# Substitutions in a minibinder against a rhodanese domain-containing protein

The target is a rhodanese domain-containing protein from Chytriomycetaceae.

Target sequence: MWSSQSAPTLEPEELADWMRDPSKKPNVDYLVVDVRDEDFIGGHISKALNVPSKDFHKDPSSFAAQLAAPKKVVFHCALSQVRGPKAANAYLRDVVAATGSNQQVYVLQGGFTSWQLRYGKDASLTENYDEELWKHNY

Starting binder sequence: NKELKKLKKLLKRQKKYLELFIKEYNYGMKQYKKLMKEIKKNGLPQNPDDPVYREAMFYKRWAKEFKKFIKKHKKYIKEIKKEIKEEKKKLQ

The predicted pose of the binder on its target:
Amino acid sequence: MWSSQSAPTLEPEELADWMRDPSKKPNVDYLVVDVRDEDFIGGHISKALNVPSKDFHKDPSSFAAQLAAPKKVVFHCALSQVRGPKAANAYLRDVVAATGSNQQVYVLQGGFTSWQLRYGKDASLTENYDEELWKHNY
Amino acid sequence: NKELKKLKKLLKRQKKYLELFIKEYNYGMKQYKKLMKEIKKNGLPQNPDDPVYREAMFYKRWAKEFKKFIKKHKKYIKEIKKEIKEEKKKLQ
């Protein structure tokens, strides 16, 4: 039953499918945890909870109660290469494994930069999108 | 001029975003340097098996990521400034 040391990746398309499925509820079936810090700009995934990585890394266990409700927790940052994977793996180790939780933990592949390419302009999936921020970076 | 006003607003907003990326770069470099100083002070190993060294490398990657965002955003700001100059010529 002991989980691996690394949270698996989740494709943006799969997360979008969950969000479009009327039988799946935010903070019951899934929760997106966006760990961007000062770079939490230019939009975010609809109903995502922003938990800045600087705060999360101080004590991941202190967020256990706040993140406990959903069956699946999906972490990401801007690219999901640095902050997102570290946060997900810390949650898996310090909360899920430590408490014997049945939660499934994922890293959103490509982070918000990848997500916005496909879903930035979809108001049901992305909030506060600033197209001009992303236009010349990608 | 509507176009010039639009470009100046865009420039101001992109400069603000650049400032946020620089802030994150500086934070990453500060944490990296702090950890490397601690490694040297305490004679800790400088390899991936050591958790303090791994954390130092995490912040080095943090800073490297934001350095890339800064580079791209400075290029974008330079392009906006060029467009502003061209629009100003049209008003002469």

All structures and binding effects described here come from computed predictions, not from measurements.

## Polar contacts along the binder's helices

The first trial makes the substitution Glu65→Tyr in helix 2 of the binder. In silico, the variant's affinity falls far below that of the parent sequence, meaning the best design so far, which at this point is the starting binder. Glu65 lies against the target's Leu79, in a loop close to the target's Arg83. With tyrosine, no reliable binding arrangement emerges, so there are no new contacts to read. A bulky ring may fit poorly here, or the missing negative charge may matter.

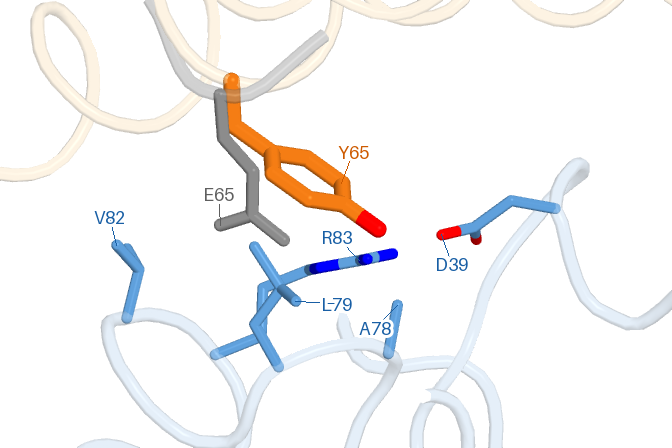
Glu65→Tyr near the target's Leu79, Val82 and Arg83, with the old side chain in gray, the new one in orange and target residues in blue. Each close-up shows one of several predicted models, with close polar atoms joined by dashes; only those that persist from model to model count as bonds in the text.

Judged against the parent sequence, Arg13→Asp in helix 1 confers greatly diminished predicted binding. Arg13 forms a salt bridge with the target's Asp130, and the variant cannot be placed on the target with any certainty. Aspartate is both shorter and opposite in charge, so it probably turns an attraction into a repulsion beside the target's Asp130 and Glu132.

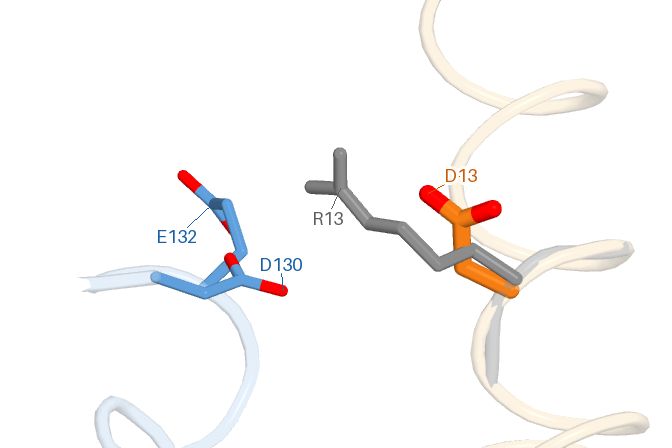
Arg13→Asp beside the target's Asp130 and Glu132, with the two designs superimposed.

With Glu55→Leu in place in helix 2, predicted binding falls steeply. Old and new side chains alike only graze the target's Lys86, while elsewhere the binder's Leu20 leaves the target's Ile41 and its Tyr76 loses a hydrogen bond to the backbone of the target's Glu132. The local contact does little to explain so large an effect. One possibility is that the glutamate attracts the lysine without close contact, as leucine cannot.

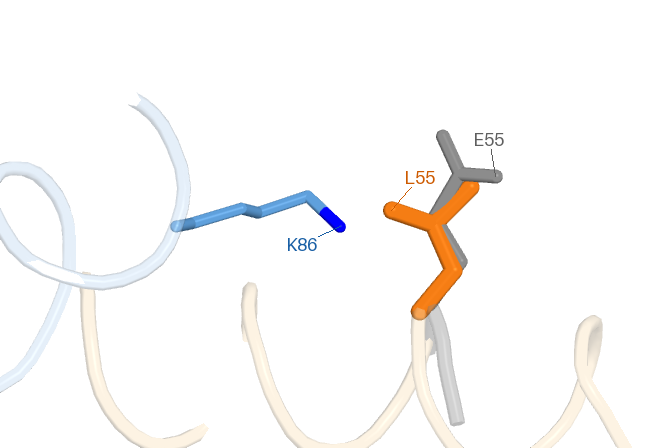
Glu55→Leu beside the target's Lys86.

Introduced farther along helix 2, Tyr76→Lys is a major setback for modelled binding. Tyr76 rests against the target's His136 and hydrogen-bonds to both the side chain and the backbone of the target's Glu132. Lysine keeps the His136 contact and adds a hydrogen bond there, but gives up the bonds to Glu132. The binder's Leu10 and Leu20 also lose contact with the target's Glu132 and Ile41, respectively. A flexible chain seems a poor replacement for a rigid ring that holds its hydroxyl in position.

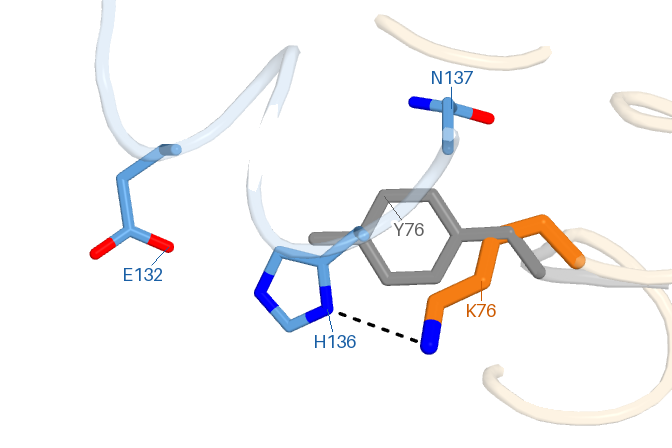
Tyr76→Lys among the target's Glu132, His136 and Asn137.

## The edges of the contact surface

Carrying Lys68→Met in helix 2, the binder is expected to attach to the target more firmly. Lys68 makes no lasting contact with the target, whereas methionine brushes the target's Leu79. So light a touch is only a partial explanation. A nonpolar side chain may be a better neighbor for leucine, and removing a positive charge may also help a lysine-rich binder approach the region around the target's Arg83. This variant becomes the parent sequence.

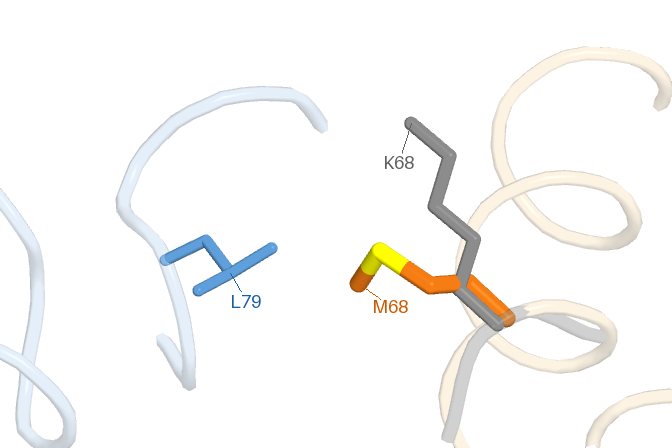
Lys68→Met beside the target's Leu79.

For Leu20→Ala in helix 1, the model indicates essentially unaltered binding. Leucine touches the target's Glu38 and Ile41, and the smaller alanine reaches only Glu38. The hydrophobic contact with Ile41 therefore appears dispensable at this position, perhaps because the binder's Tyr17 and Phe21 also cover that residue. With no gain, the parent sequence keeps Leu20.

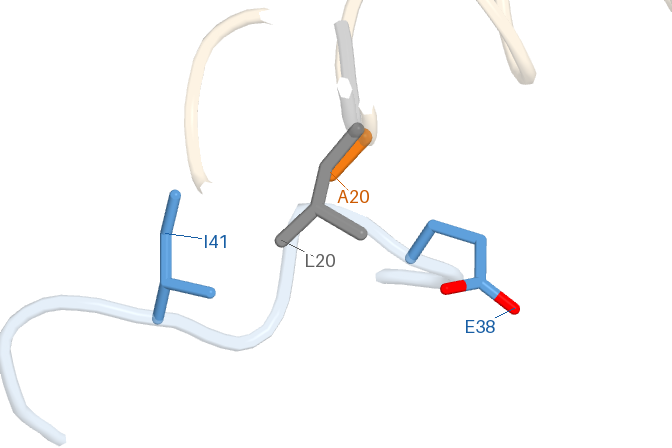
Leu20→Ala beside the target's Glu38 and Ile41.

In silico, the Tyr76→Leu variant's affinity declines relative to the parent sequence. Leucine preserves the contact with the target's His136 but cannot make tyrosine's hydrogen bond to the backbone of the target's Glu132. In helix 1, the binder's Tyr17 loses its hydrogen bond to the target's Asp130, and its Lys23 separates from the target's Glu38. The predicted loss is milder than with lysine, though against a different parent sequence. Both replacements keep His136 and lose Glu132, which suggests that touching the histidine is not enough.

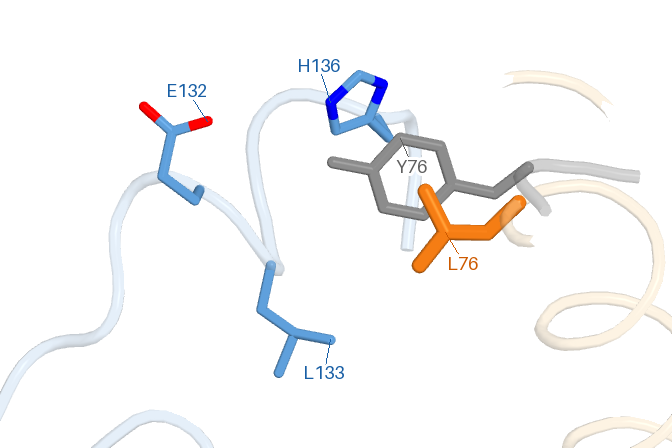
Tyr76→Leu among the target's Glu132, Leu133 and His136.

Judged against the parent sequence, Phe58→Tyr in helix 2 confers no appreciable change in computed binding. The phenylalanine ring sits against the target's Val82, Arg83 and Lys86, where it can cover both the valine and the hydrocarbon stems of the basic side chains. Tyrosine retains all of this and also reaches the target's His57. The shared ring seems to do the useful work, and Phe58 stays.

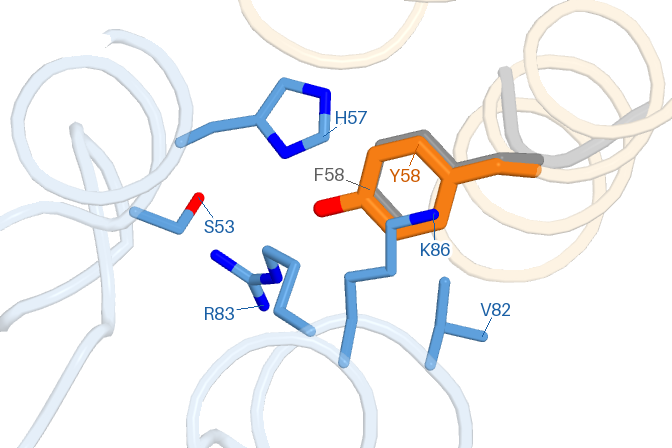
Phe58→Tyr among the target's His57, Val82, Arg83 and Lys86.

With Glu55→Lys in place, modelled binding drops sharply. The binder settles in a different orientation, where residue 55 meets the target's Leu133 instead of skimming its Lys86. That new contact belongs to a rearranged complex and does not show that lysine suits the original site. Both leucine and lysine remove a negative charge near Lys86, strengthening the inference that this charge matters.

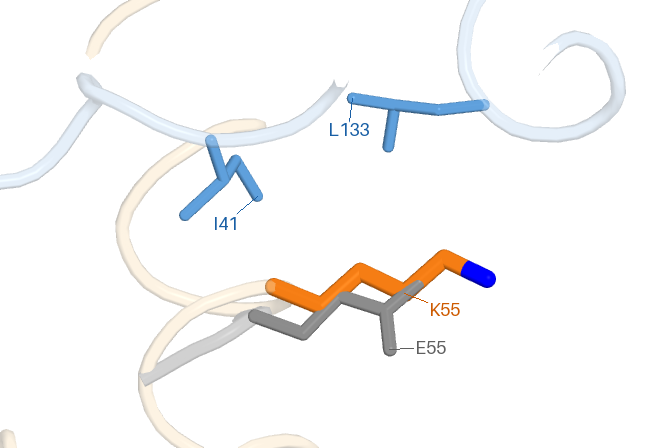
Glu55→Lys near the target's Ile41 and Leu133, with the two designs superimposed.

## Around the target's acidic loop

Introduced into helix 1, Glu24→Asp is a predicted improvement for binding. Glu24 lies uncomfortably near the like charges of the target's Asp37 and Glu38, but it also touches Glu38, hydrogen-bonds to its backbone and forms a salt bridge with the target's Lys54. The shorter aspartate keeps the Glu38 contact and hydrogen-bonds to the backbone of both Glu38 and Asp39. It loses the salt bridge and still has acidic neighbors, now Asp37 and Asp39.

Elsewhere, the binder's Tyr17 gains close packing with the target's Asp130, while its Trp62 leaves the target's Lys54. A plausible reading is that the shorter side chain presents its carboxylate to the loop's backbone NH groups well enough to outweigh these losses. Asp24 joins Met68 in the parent sequence.

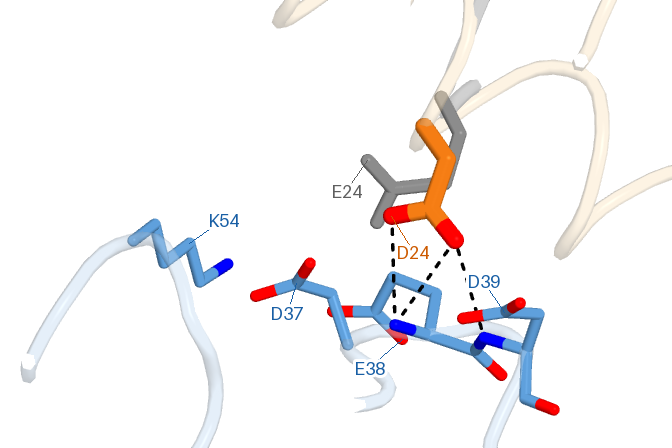
Glu24→Asp among the target's Asp37, Glu38, Asp39 and Lys54.

Carrying Phe66→Gly in helix 2, the binder is predicted to attach far less firmly. Phe66 lies against the target's Asp39 and Arg83, and glycine makes no persistent contact with the target. The binder's Asp24 acquires a salt bridge with Arg83 but loses its hydrogen bonds to the backbone of the target's Glu38 and Asp39. Removing the ring probably leaves a gap that lets the neighboring groups rearrange, and glycine may also destabilize the helix.

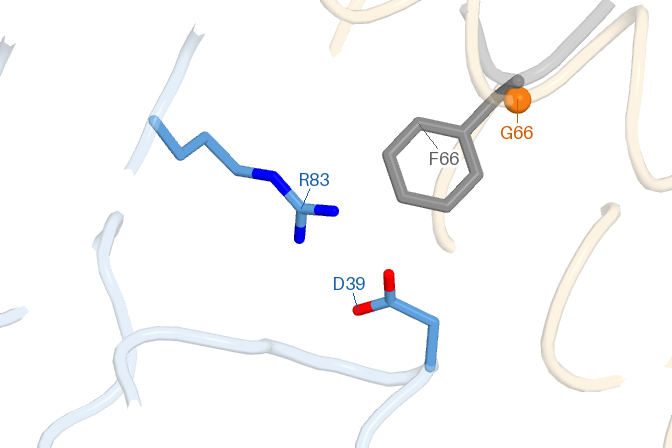
Phe66→Gly beside the target's Asp39 and Arg83.

The model gives Leu20→Tyr about the same binding as the parent sequence. Leu20 now touches only the target's Glu38, and tyrosine extends to Ile41 as well. Elsewhere, the binder's Arg61 loses a hydrogen bond to the backbone of the target's Gln81. Since neither shrinking nor enlarging residue 20 makes a clear difference, it appears to be a tolerant position, and leucine is retained.

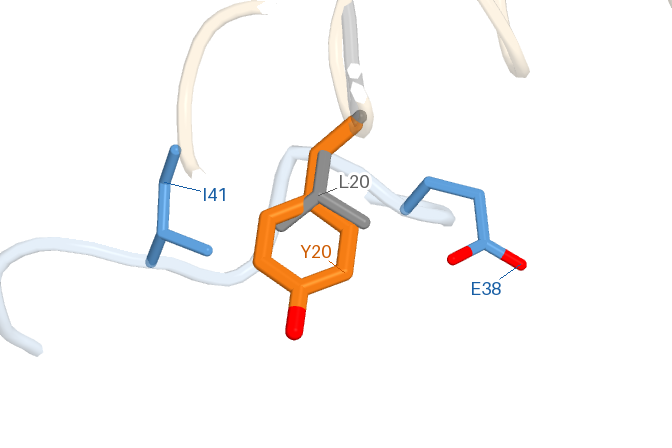
Leu20→Tyr beside the target's Glu38 and Ile41.

In silico, the Phe66→Tyr variant's affinity is far lower than that of the parent sequence. Tyrosine remains against the target's Arg83 and hydrogen-bonds to it and to Asp39, but no longer packs with Asp39 as phenylalanine does. The binder's Asp24 gains a salt bridge with the target's Lys54 while coming near the like charge of Glu38, and its Phe58 reaches the target's His57. Meanwhile, the binder's Tyr17 and Leu10 lose their hold on the target's Asp130 and Glu132, respectively.

Together with the glycine result, this suggests a site closely fitted to phenylalanine. The added hydroxyl may shift the binder enough that its new hydrogen bonds come at the expense of distant contacts.

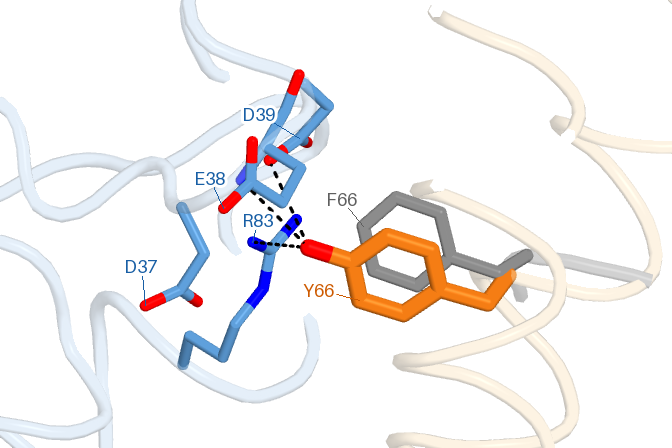
Phe66→Tyr among the target's Asp37, Glu38, Asp39 and Arg83.

## Outlying positions and the target's basic face

Judged against the parent sequence, Lys85→Glu leaves predicted binding about the same. Near the far end of helix 2, neither side chain keeps any contact with the target. Unlike the charge reversals at binder positions 13 and 55, this one apparently lies too far from the interface to matter, and it is not carried forward.

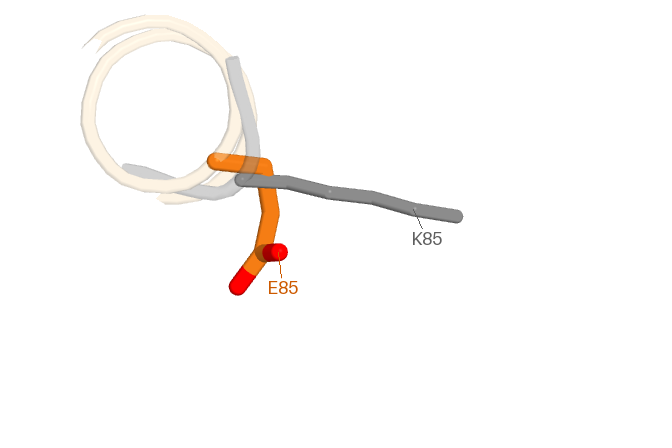
Lys85→Glu, with no target residue close enough to be drawn.

With Tyr27→Gln in place in helix 1, computed binding falls a long way. Tyr27 lies against the target's Lys54, where its ring offers a broad surface to the long lysine side chain. The variant adopts another binding orientation, in which glutamine makes only glancing contact with the target's Val82. The ring may help fix the binder's position, although the rearrangement makes it hard to assign the loss to a single contact.

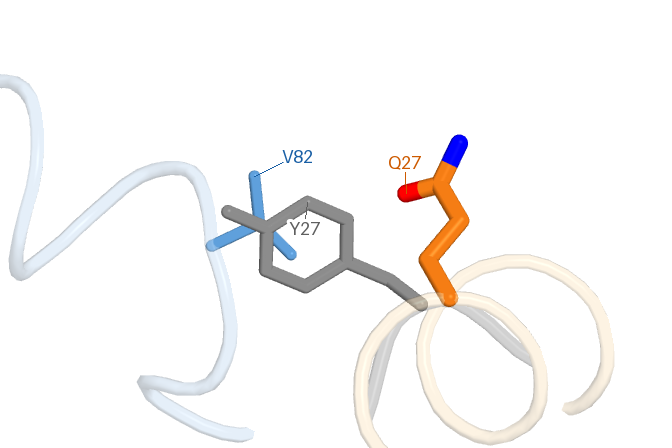
Tyr27→Gln near the target's Val82, with the two designs superimposed.

Introduced into the binder, Phe58→Val is a severe setback for predicted binding. Valine keeps the contact with the target's Lys86 but loses Val82 and Arg83. The binder's Glu55 gives up a hydrogen bond to the target's His57, and its Tyr17 loses packing with the target's Asp130. New contacts from the binder's Phe69 to the target's Tyr138, and from its His73 to the target's Asn137, evidently do not compensate. Because tyrosine is tolerated here, the site seems to need the reach of an aromatic ring. Valine is also less favorable in a helix.

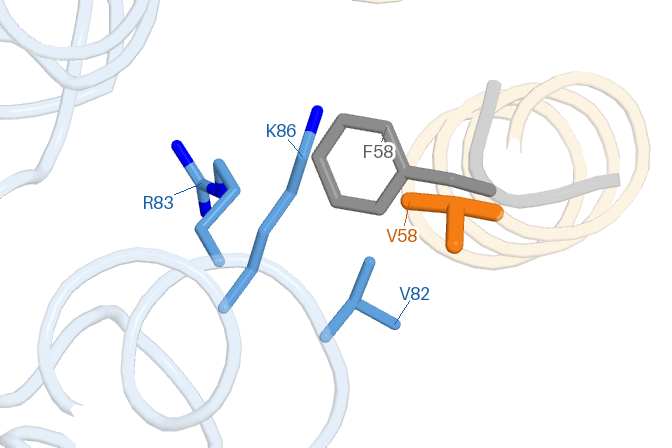
Phe58→Val beside the target's Val82, Arg83 and Lys86.

Carrying Glu65→Gln, the binder is expected to attach much less firmly. In the current parent sequence, Glu65 both rests against the target's Leu79 and forms a salt bridge with its Arg83. Glutamine loses the salt bridge and only skims Leu79, and the hydrogen bond from the binder's Glu55 to the target's His57 disappears too. Glutamine is nearly the same size as glutamate, so the missing charge is the likeliest cause. That would also account for the earlier result with tyrosine.

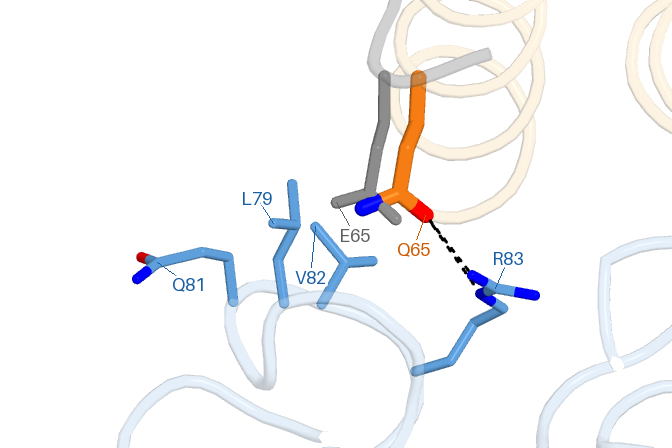
Glu65→Gln among the target's Leu79, Gln81, Val82 and Arg83.

For Glu55→Asp, the model indicates binding on a par with the parent sequence. Glutamate's hydrogen bond to the target's His57 gives way to a salt bridge between aspartate and the target's Lys86, while the binder's Phe58 picks up contact with His57. Of the replacements tried at position 55, only this one preserves both the negative charge and the predicted binding. Charge thus seems more important than length or exact partner. Glu55 is retained.

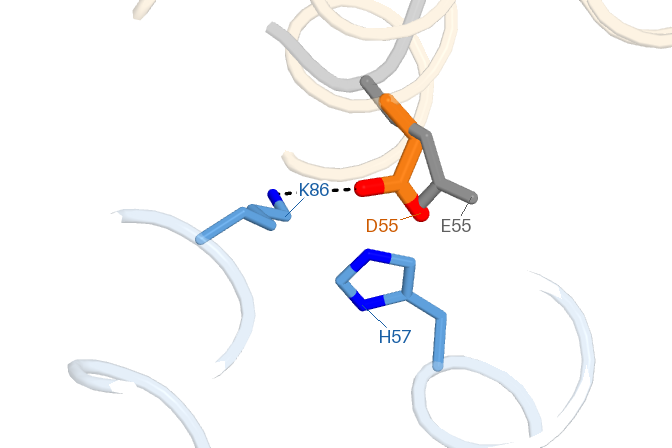
Glu55→Asp beside the target's His57 and Lys86.

## The complete interface

The best design overall carries Glu24→Asp and Lys68→Met. It is predicted to bind better than the starting binder, and its interface is modelled with confidence.

Final binder sequence: NKELKKLKKLLKRQKKYLELFIKDYNYGMKQYKKLMKEIKKNGLPQNPDDPVYREAMFYKRWAKEFKMFIKKHKKYIKEIKKEIKEEKKKLQ

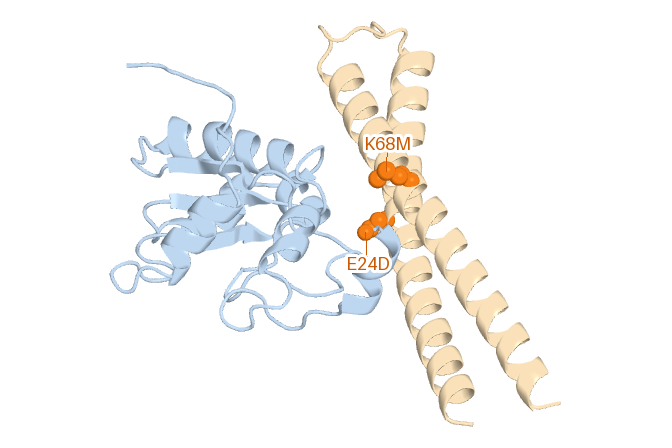
The final complex, with the target in pale blue, the binder in pale orange and the side chains that differ from the start as orange spheres.

The predictions favor a binder that combines aromatic rings with well-placed charges. On helix 2, they favor phenylalanine or tyrosine at position 58 against the target's Val82, Arg83 and Lys86, phenylalanine at 66 against its Asp39 and Arg83, and tyrosine at 76 between its Glu132 and His136. Acidic side chains suit the target's basic face, with glutamate at binder position 65 near Arg83 and either acid at 55 near His57 and Lys86. Methionine is preferred to lysine at position 68, beside the target's Leu79.

On helix 1, the predictions favor Arg13 opposite the target's Asp130, the short Asp24 against the backbone of its acidic loop, and Tyr27 against its Lys54. The binder's Tyr17, Phe21, Trp62 and Phe69 also line the interface, but no trial tests them. Binder positions 20 and 85 tolerate the changes tried.

The changes to avoid, by these predictions, are removing the negative charge at binder position 55 or 65, reversing the charge at 13, replacing the ring at 27, 58, 66 or 76 with a nonaromatic residue, and adding a hydroxyl at 66. An extra hydrogen bond or contact is no guarantee of better predicted binding, especially when contacts elsewhere are lost with it.